Interviewer: The target is the uncharacterized protein YrdB from Escherichia coli.

Target sequence: MNQAIQFPDREEWDENKKCVCFPALVNGMQLTCAISGESLAYRFTGDTPEQWLASFRQHRWDLEEEAENLIQEQSEDDQGWVWLP

Starting nanobody sequence: EVQLVESGGGVVQPGRSLRLSCAASGFTFRIHSMHWVRQAPGKGLEWIGNIFSLGGTKYNPSLKSLVTISRDDSTNTLYLQMNSLRAEDTAIYYCARRDGGRGRRGDVGAFAYWGKGTLVTVSS

A model of the two together, with the target as the first chain:
């Protein structure tokens, strides 16, 4: 499926889900992409949400490219969120 | 500081296979996506594919049946396996890394770090 996917320059820590969330615009509709603090720690180290946000920002393009792949594979959860591993 | 050194190029006959290597140093290799790019004589740069830090791969659709990218994080080495080589695969092959700025598949201007390249010549 050919989709127009854009990533706004926004991210935030979600305390309830323990993840960094960032939006994707898919054909103009917003999806939420997420990567858990645990996954960020495994990939890039770090012990705090502030450190995990910094890691996301430092590797943003790689992580957005992974999210783009998952969106193209239609890998949303029951809430419509796309989770990076 | 960041260094990428490609090797394994040379003259090969059509239909043969070749594996290229890229030795990385000066950065934490395992946490970065790594890319292969090539440039045929008189042509522009062509993105071949990438491998993500956790091992997933993405390929230029026109090349995906011919190439496989892998990595060995214990030796900081990136690999490109090329099969069924054709004369049109003659090119200088580069490994590359982004610096965290904007970039998409096929956007070769976004790569901040490049190797010197290794020449592959496919000839009878």
């Amino acid at each position: 499926m050919n989709q127009a996917i854009q990533f706004p320059d926004r991210e935030e820590w979600d305390e309830n889900k323990k993840c960094v969330c960032f939006p994707a615009l898919v054909n103009g509709m917003q999806l939420t992409c997420a990567i858990s603090g645990e996954s960020l720690a495994y990939r890039f180290t770090g012990d705090t949400p502030e450190q995990w946000l910094a890691s996301f920002r430092q590797h943003r393009w790689d992580l957005e490219e992974e999210a783009e792949n998952l969106i193209q594979e239609q890998s949303e959860d029951d809430q419509g969120w796309v989770w990076l591993p | 500081e960041v260094q990428l050194v490609e090797s394994g190029g040379g003259v090969v006959q059509p239909g043969r296979s070749l594996r290229l290597s890229c030795a990385a140093s000066g950065f934490t290799f395992r946490i970065h996506s790594m890319h292969w790019v090539r440039q045929a004589p008189g042509k522009g740069l062509e993105w071949i594919g990438n491998i993500f830090s956790l091992g997933g791969t993405k390929y230029n659709p026109s090349l995906k049946s011919l190439v496989t990218i892998s990595r060995d994080d214990s030796t900081n080495t990136l690999y490109l396996q090329m099969n069924s080589l054709r004369a049109e695969d003659t090119a200088i092959y580069y490994c590359a890394r982004r610096d965290g700025g904007r970039g998409r598949r096929g956007d070769v201007g976004a790569f901040a770090y490049w190797g010197k390249g290794t020449l592959v010549t496919v000839s009878s």

All structures and binding effects here are computed predictions, not measurements.

What happens when the binder takes isoleucine 31 to leucine and arginine 102 to valine?

Designer: Predicted binding is reduced, so the starting design remains our reference. Ile31 rests against target Phe44 and His59, while Arg102 only grazes target Trp61. The variant cannot be placed reliably, so its contacts offer no explanation.

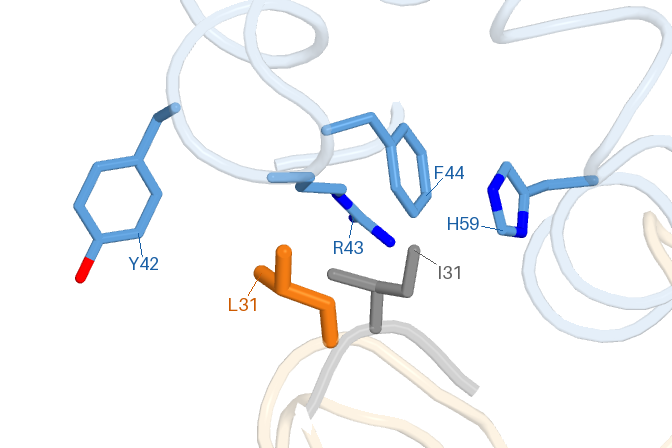
Isoleucine 31 to leucine, with the old side chain gray, the new one orange, and target Tyr42, Arg43, Phe44 and His59 blue. Dashes in these pictures mark polar contacts in a single prediction; the text follows the consensus of the predictions, so the two can differ.

Interviewer: What about lysine 58 to arginine with glycine 106 to arginine?

Designer: The modelled interface improves, and this becomes the reference. Lys58 hardly reached target Asn69, and Gly106 had no stable contact. Both arginines form salt bridges with target Glu65 and Glu68; Arg58 also packs against Asn69, and Arg106 against Trp61. Long, positive side chains seem to suit this acidic helix.

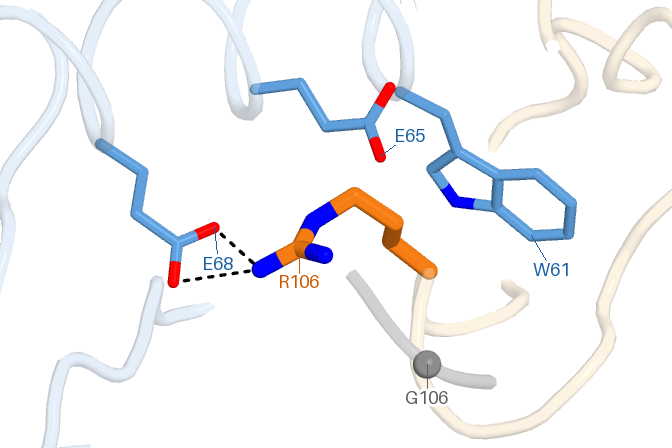
Glycine 106 to arginine, overlaid in the new pose, with target Trp61, Glu65 and Glu68.

Interviewer: And phenylalanine 52 to histidine with aspartate 99 to isoleucine?

Designer: Predicted affinity is far lower, and neither is kept. Phe52 lies across target Glu65, Glu66 and Asn69, whereas Asp99 just brushes Trp61. A smaller, more polar ring may cover that helix poorly, but there is no dependable pose to check.

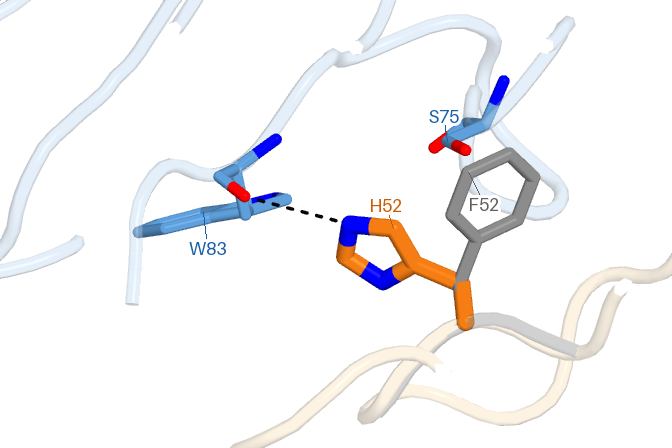
Phenylalanine 52 to histidine, overlaid in the new pose, with target Ser75 and Trp83.

Interviewer: How do glycine 56 to arginine and glycine 103 to proline fare?

Designer: Predicted binding is greatly improved, and both enter the reference. Neither glycine made much contact. Arg56 now hydrogen-bonds to target Asn69 and pairs with Glu73, while Pro103 sits against target Trp61 and Glu64. Binder Gly101 gains backbone hydrogen bonds to target Arg57, Gln58 and Trp61, although binder Arg106 stops packing against Trp61. Proline may stiffen the loop in a useful shape, but either substitution could drive the gain.

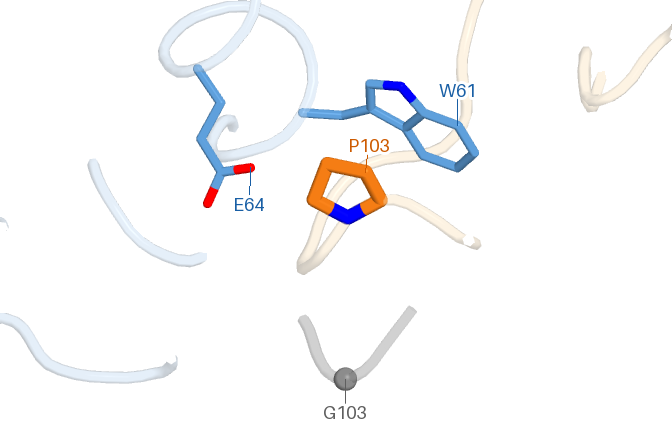
Glycine 103 to proline, overlaid in the new pose, with target Trp61 and Glu64.

Interviewer: What follows from arginine 98 to proline and proline 103 to glycine?

Designer: The modelled interface deteriorates sharply, so the reference stands. Pro98 still meets target Trp61 but cannot replace arginine's salt bridge to Glu65. Gly103 gives up the packing against target Trp61 and Glu64, and binder Gly101 loses its backbone bonds to Arg57 and Trp61. Both charge pairing and CDR3 loop shape probably suffer.

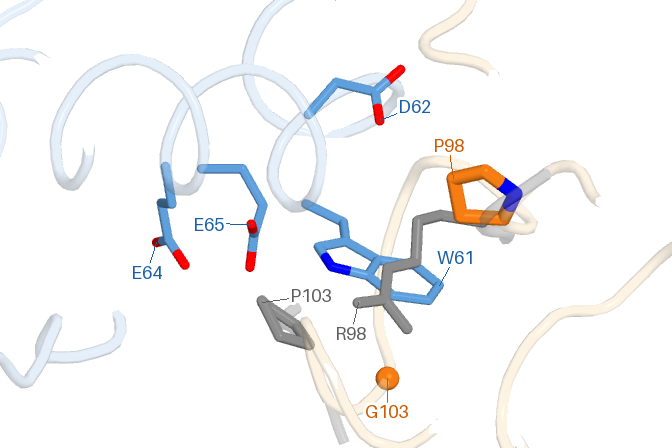
Arginine 98 to proline and proline 103 to glycine, with target Trp61, Asp62, Glu64 and Glu65.

Interviewer: And glycine 101 to tryptophan with proline 103 to histidine?

Designer: Predicted binding is essentially unchanged, and the reference stays. Trp101 trades glycine's backbone bonds for packing against target Arg57 and Gln58. His103 keeps the contact with target Trp61 but not Glu64. New backbone bonds from binder Gly100 to target Arg60 and Trp61 may compensate.

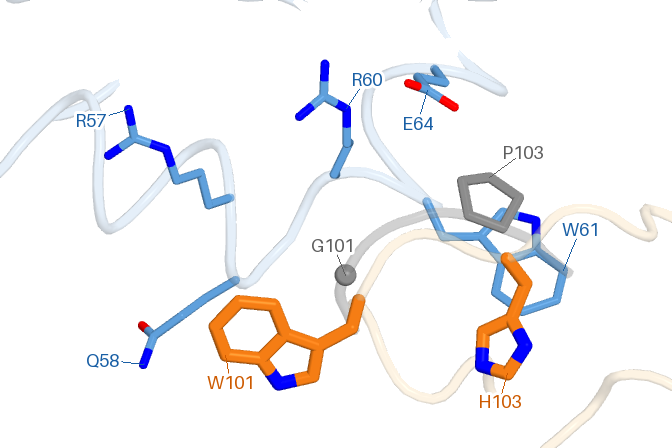
Glycine 101 to tryptophan and proline 103 to histidine, with target Arg57, Gln58, Arg60, Trp61 and Glu64.

Interviewer: The next round pairs leucine 54 to glutamate with arginine 102 to valine. What happens?

Designer: Predicted affinity is much lower, and both are dropped. Leu54 packs against target Arg43 and Pro85. Arg102 bonds to the backbone of target Phe7 and touches Asp9 and the like-charged Arg60. The variant has no reliable pose; losing either leucine's nonpolar surface or arginine's reach could be responsible.

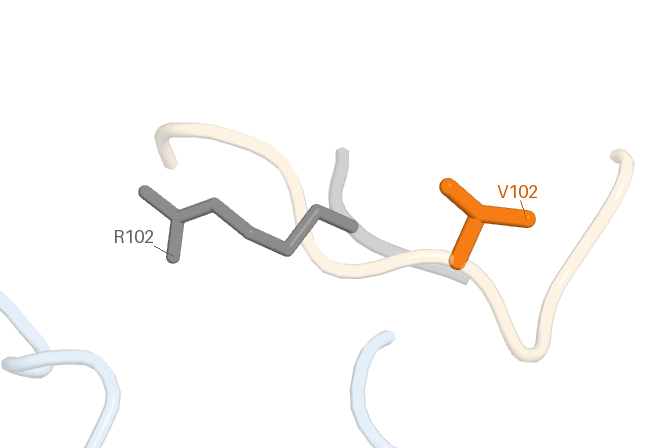
Arginine 102 to valine, with the old binder overlaid on the new pose.

Interviewer: What about histidine 32 to tyrosine and aspartate 99 to arginine?

Designer: Predicted affinity is slightly higher, making this the reference. His32 only skimmed target His59 and Asp62, while Tyr32 settles against His59. Position 99 packs against target Trp61 before and after, and binder Gly101 loses its bond to target Arg57. The larger ring may supply the small gain, though it is not tested alone.

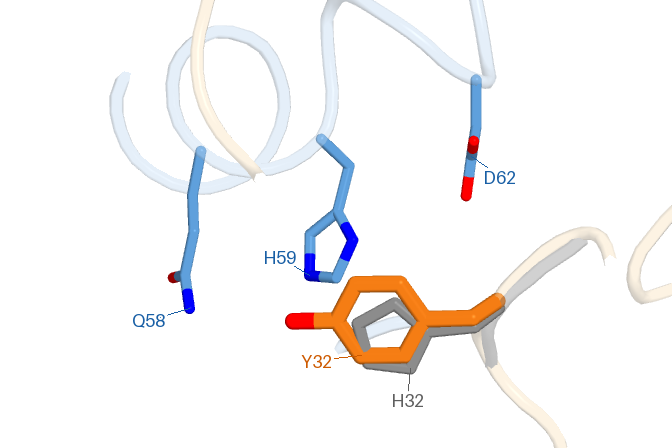
Histidine 32 to tyrosine, with target Gln58, His59 and Asp62.

Interviewer: And serine 53 to glutamate with arginine 98 to isoleucine?

Designer: Predicted binding is greatly reduced, so neither carries forward. Ser53 hydrogen-bonds to target Arg43, and Arg98 engages target Trp61 and Glu65. Isoleucine cannot form a salt bridge, which may matter, but the variant's placement is too uncertain to tell.

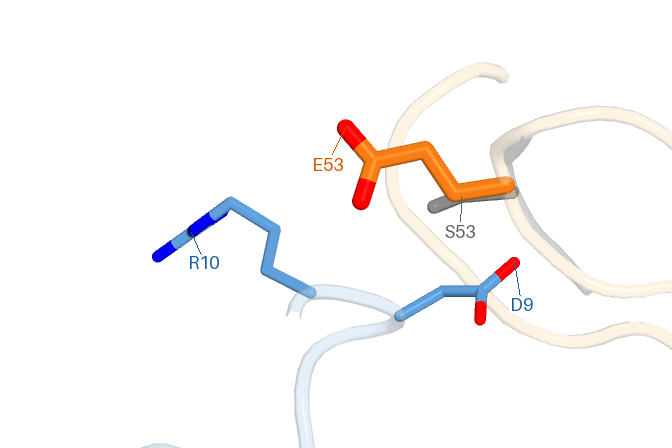
Serine 53 to glutamate, overlaid in the new pose, with target Asp9 and Arg10.

Interviewer: How about serine 33 to alanine and alanine 110 to glycine?

Designer: The modelled interface deteriorates, and the reference holds. Local contacts don't explain it: position 33 keeps its backbone bond and packing with target Asp62, and position 110 still grazes Trp61. Elsewhere, binder His35, Arg56 and Gly101 lose hydrogen bonds to target Glu65, Asn69 and Trp61, respectively, while binder Gly100 gains backbone bonds. That suggests an indirect shift.

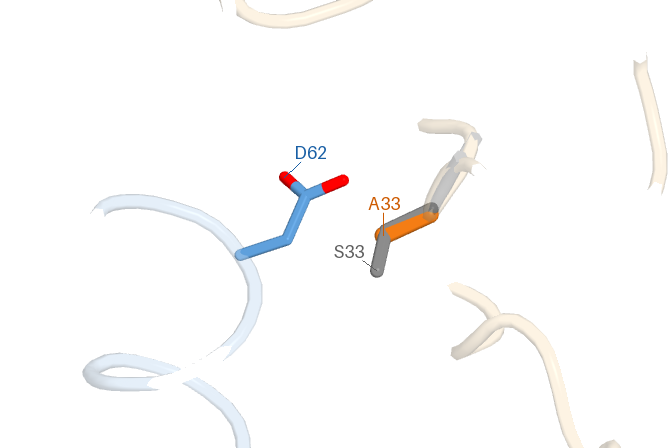
Serine 33 to alanine, with target Asp62.

Interviewer: What comes of isoleucine 31 to tyrosine with arginine 56 to glutamate?

Designer: Far lower predicted affinity, and both are discarded. No trustworthy pose emerges. Tyrosine may be too bulky where Ile31 meets target Phe44 and His59, and glutamate could repel target Glu73, the former partner of Arg56.

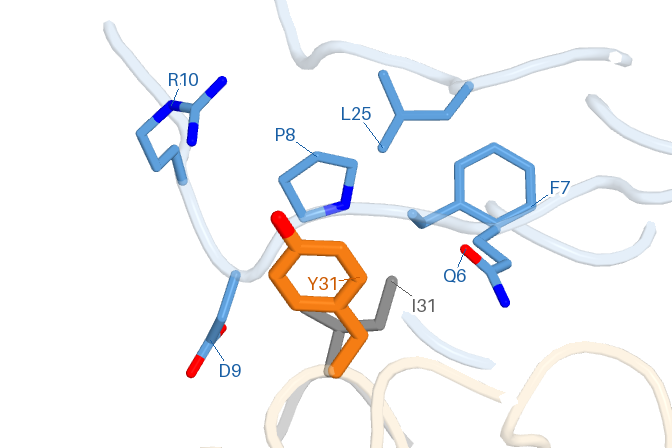
Isoleucine 31 to tyrosine, overlaid in the new pose, with target Gln6 through Arg10 and Leu25.

Interviewer: And arginine 98 to alanine with proline 103 to glycine?

Designer: Predicted binding is sharply reduced, leaving the reference in place. The variant's position is unclear, but both original side chains lean on target Trp61, with Arg98 also reaching Glu65 and Pro103 reaching Glu64. Such small replacements probably leave that patch uncovered.

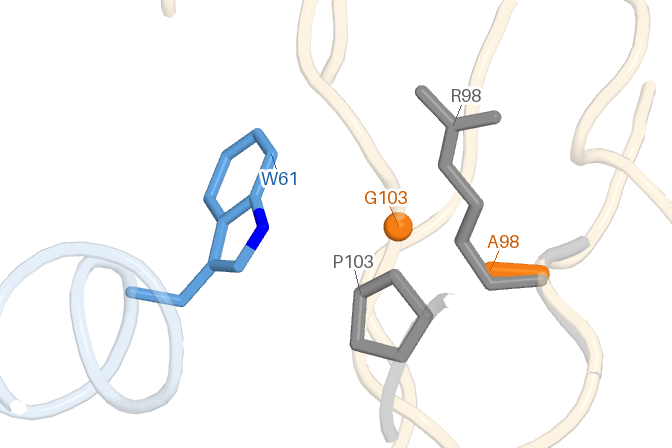
Arginine 98 to alanine and proline 103 to glycine, overlaid in the new pose, with target Trp61.

Interviewer: What do glycine 100 to tyrosine and proline 103 to phenylalanine do?

Designer: The modelled interface deteriorates severely, and neither is retained. Gly100 scarcely contacts target Gln58, while Pro103 fits against Trp61 and Glu64. Two large rings might crowd or reshape the loop, though without a convincing pose that is conjecture.

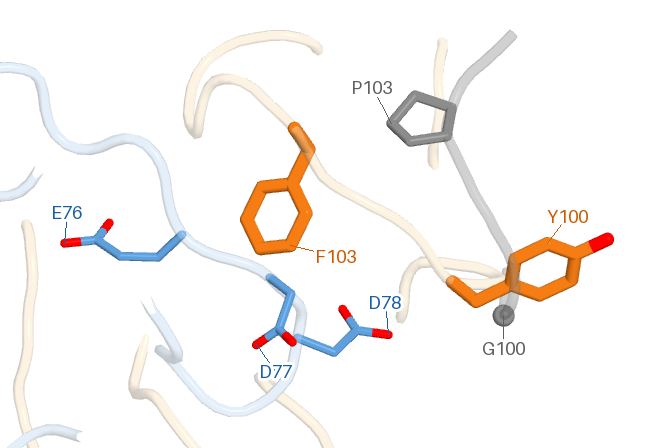
Glycine 100 to tyrosine and proline 103 to phenylalanine, overlaid in the new pose, with target Glu76, Asp77 and Asp78.

Interviewer: How does the round with arginine 58 to lysine and aspartate 107 to glycine go?

Designer: Predicted affinity is lower, so the reference stays. Lys58 still packs against target Asn69 and gains a hydrogen bond to Gln72, but the salt bridge to Glu68 disappears. Gly107 loses aspartate's contact with target Trp61. Arginine's broad charged tip may reach Glu68 more easily, though either loss could count.

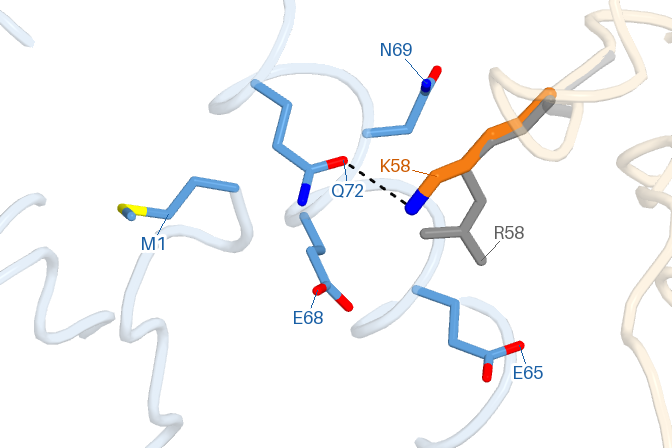
Arginine 58 to lysine, with target Met1, Glu65, Glu68, Asn69 and Gln72.

Interviewer: And tyrosine 32 to histidine with arginine 98 to alanine?

Designer: Predicted binding is greatly reduced, and neither is adopted. The side chains that met target His59, Trp61 and Glu65 are replaced, and no pose is reliable. Since an earlier reference with His32 was only slightly behind, losing Arg98 is the likelier cause.

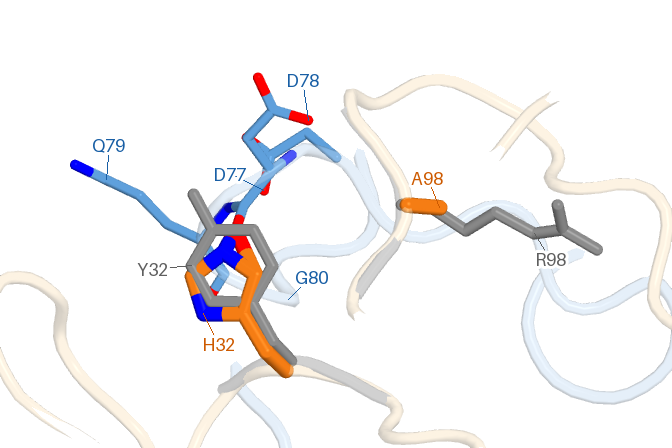
Tyrosine 32 to histidine and arginine 98 to alanine, overlaid in the new pose, with target Asp77 through Gly80.

Interviewer: Which design is best overall?

Designer: The reference from round eight, with predicted binding greatly improved over the start. It carries the new residues Tyr32, Arg56, Arg58, Arg99, Pro103 and Arg106.

Final sequence: EVQLVESGGGVVQPGRSLRLSCAASGFTFRIYSMHWVRQAPGKGLEWIGNIFSLGRTRYNPSLKSLVTISRDDSTNTLYLQMNSLRAEDTAIYYCARRRGGRPRRRDVGAFAYWGKGTLVTVSS

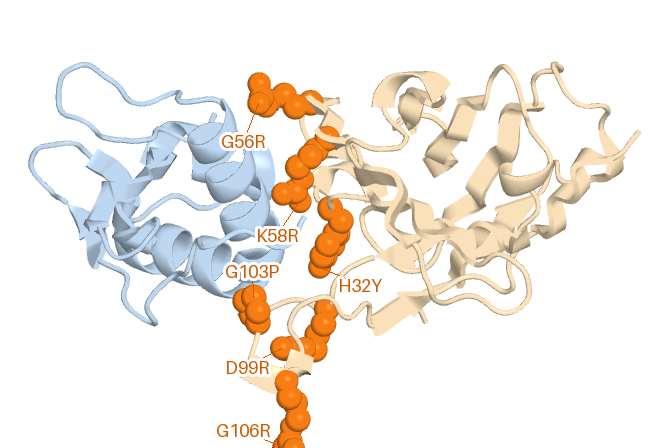
The final complex, with the target pale blue, the binder pale orange and side chains differing from the start as orange spheres.

Interviewer: What does this target want from a binder?

Designer: The predictions favor arginines facing its acidic helix: binder Arg98 at target Glu65, Arg58 at Glu68 and Arg56 at Glu73. The early salt bridges of binder Arg106 do not persist in the final model. They also favor surrounding target Trp61 with binder Arg98, Arg99, Pro103 and Asp107, supported by backbone bonds from Gly101.

Shaped packing completes the interface: binder Ile31 and Tyr32 around target His59, aromatic Phe52 across the acidic helix, and nonpolar Leu54 against target Arg43 and Pro85. Binder Ser33, His35 and Ser53 add hydrogen bonds.

Because substitutions come in pairs, individual blame is inferred. Still, the predictions argue against replacing Arg98, putting glutamate at binder positions 53, 54 or 56, or returning position 103 to glycine. Bulk in CDR3 depends on placement: Trp101 with His103 is tolerated, whereas Tyr100 with Phe103 is strongly disfavored.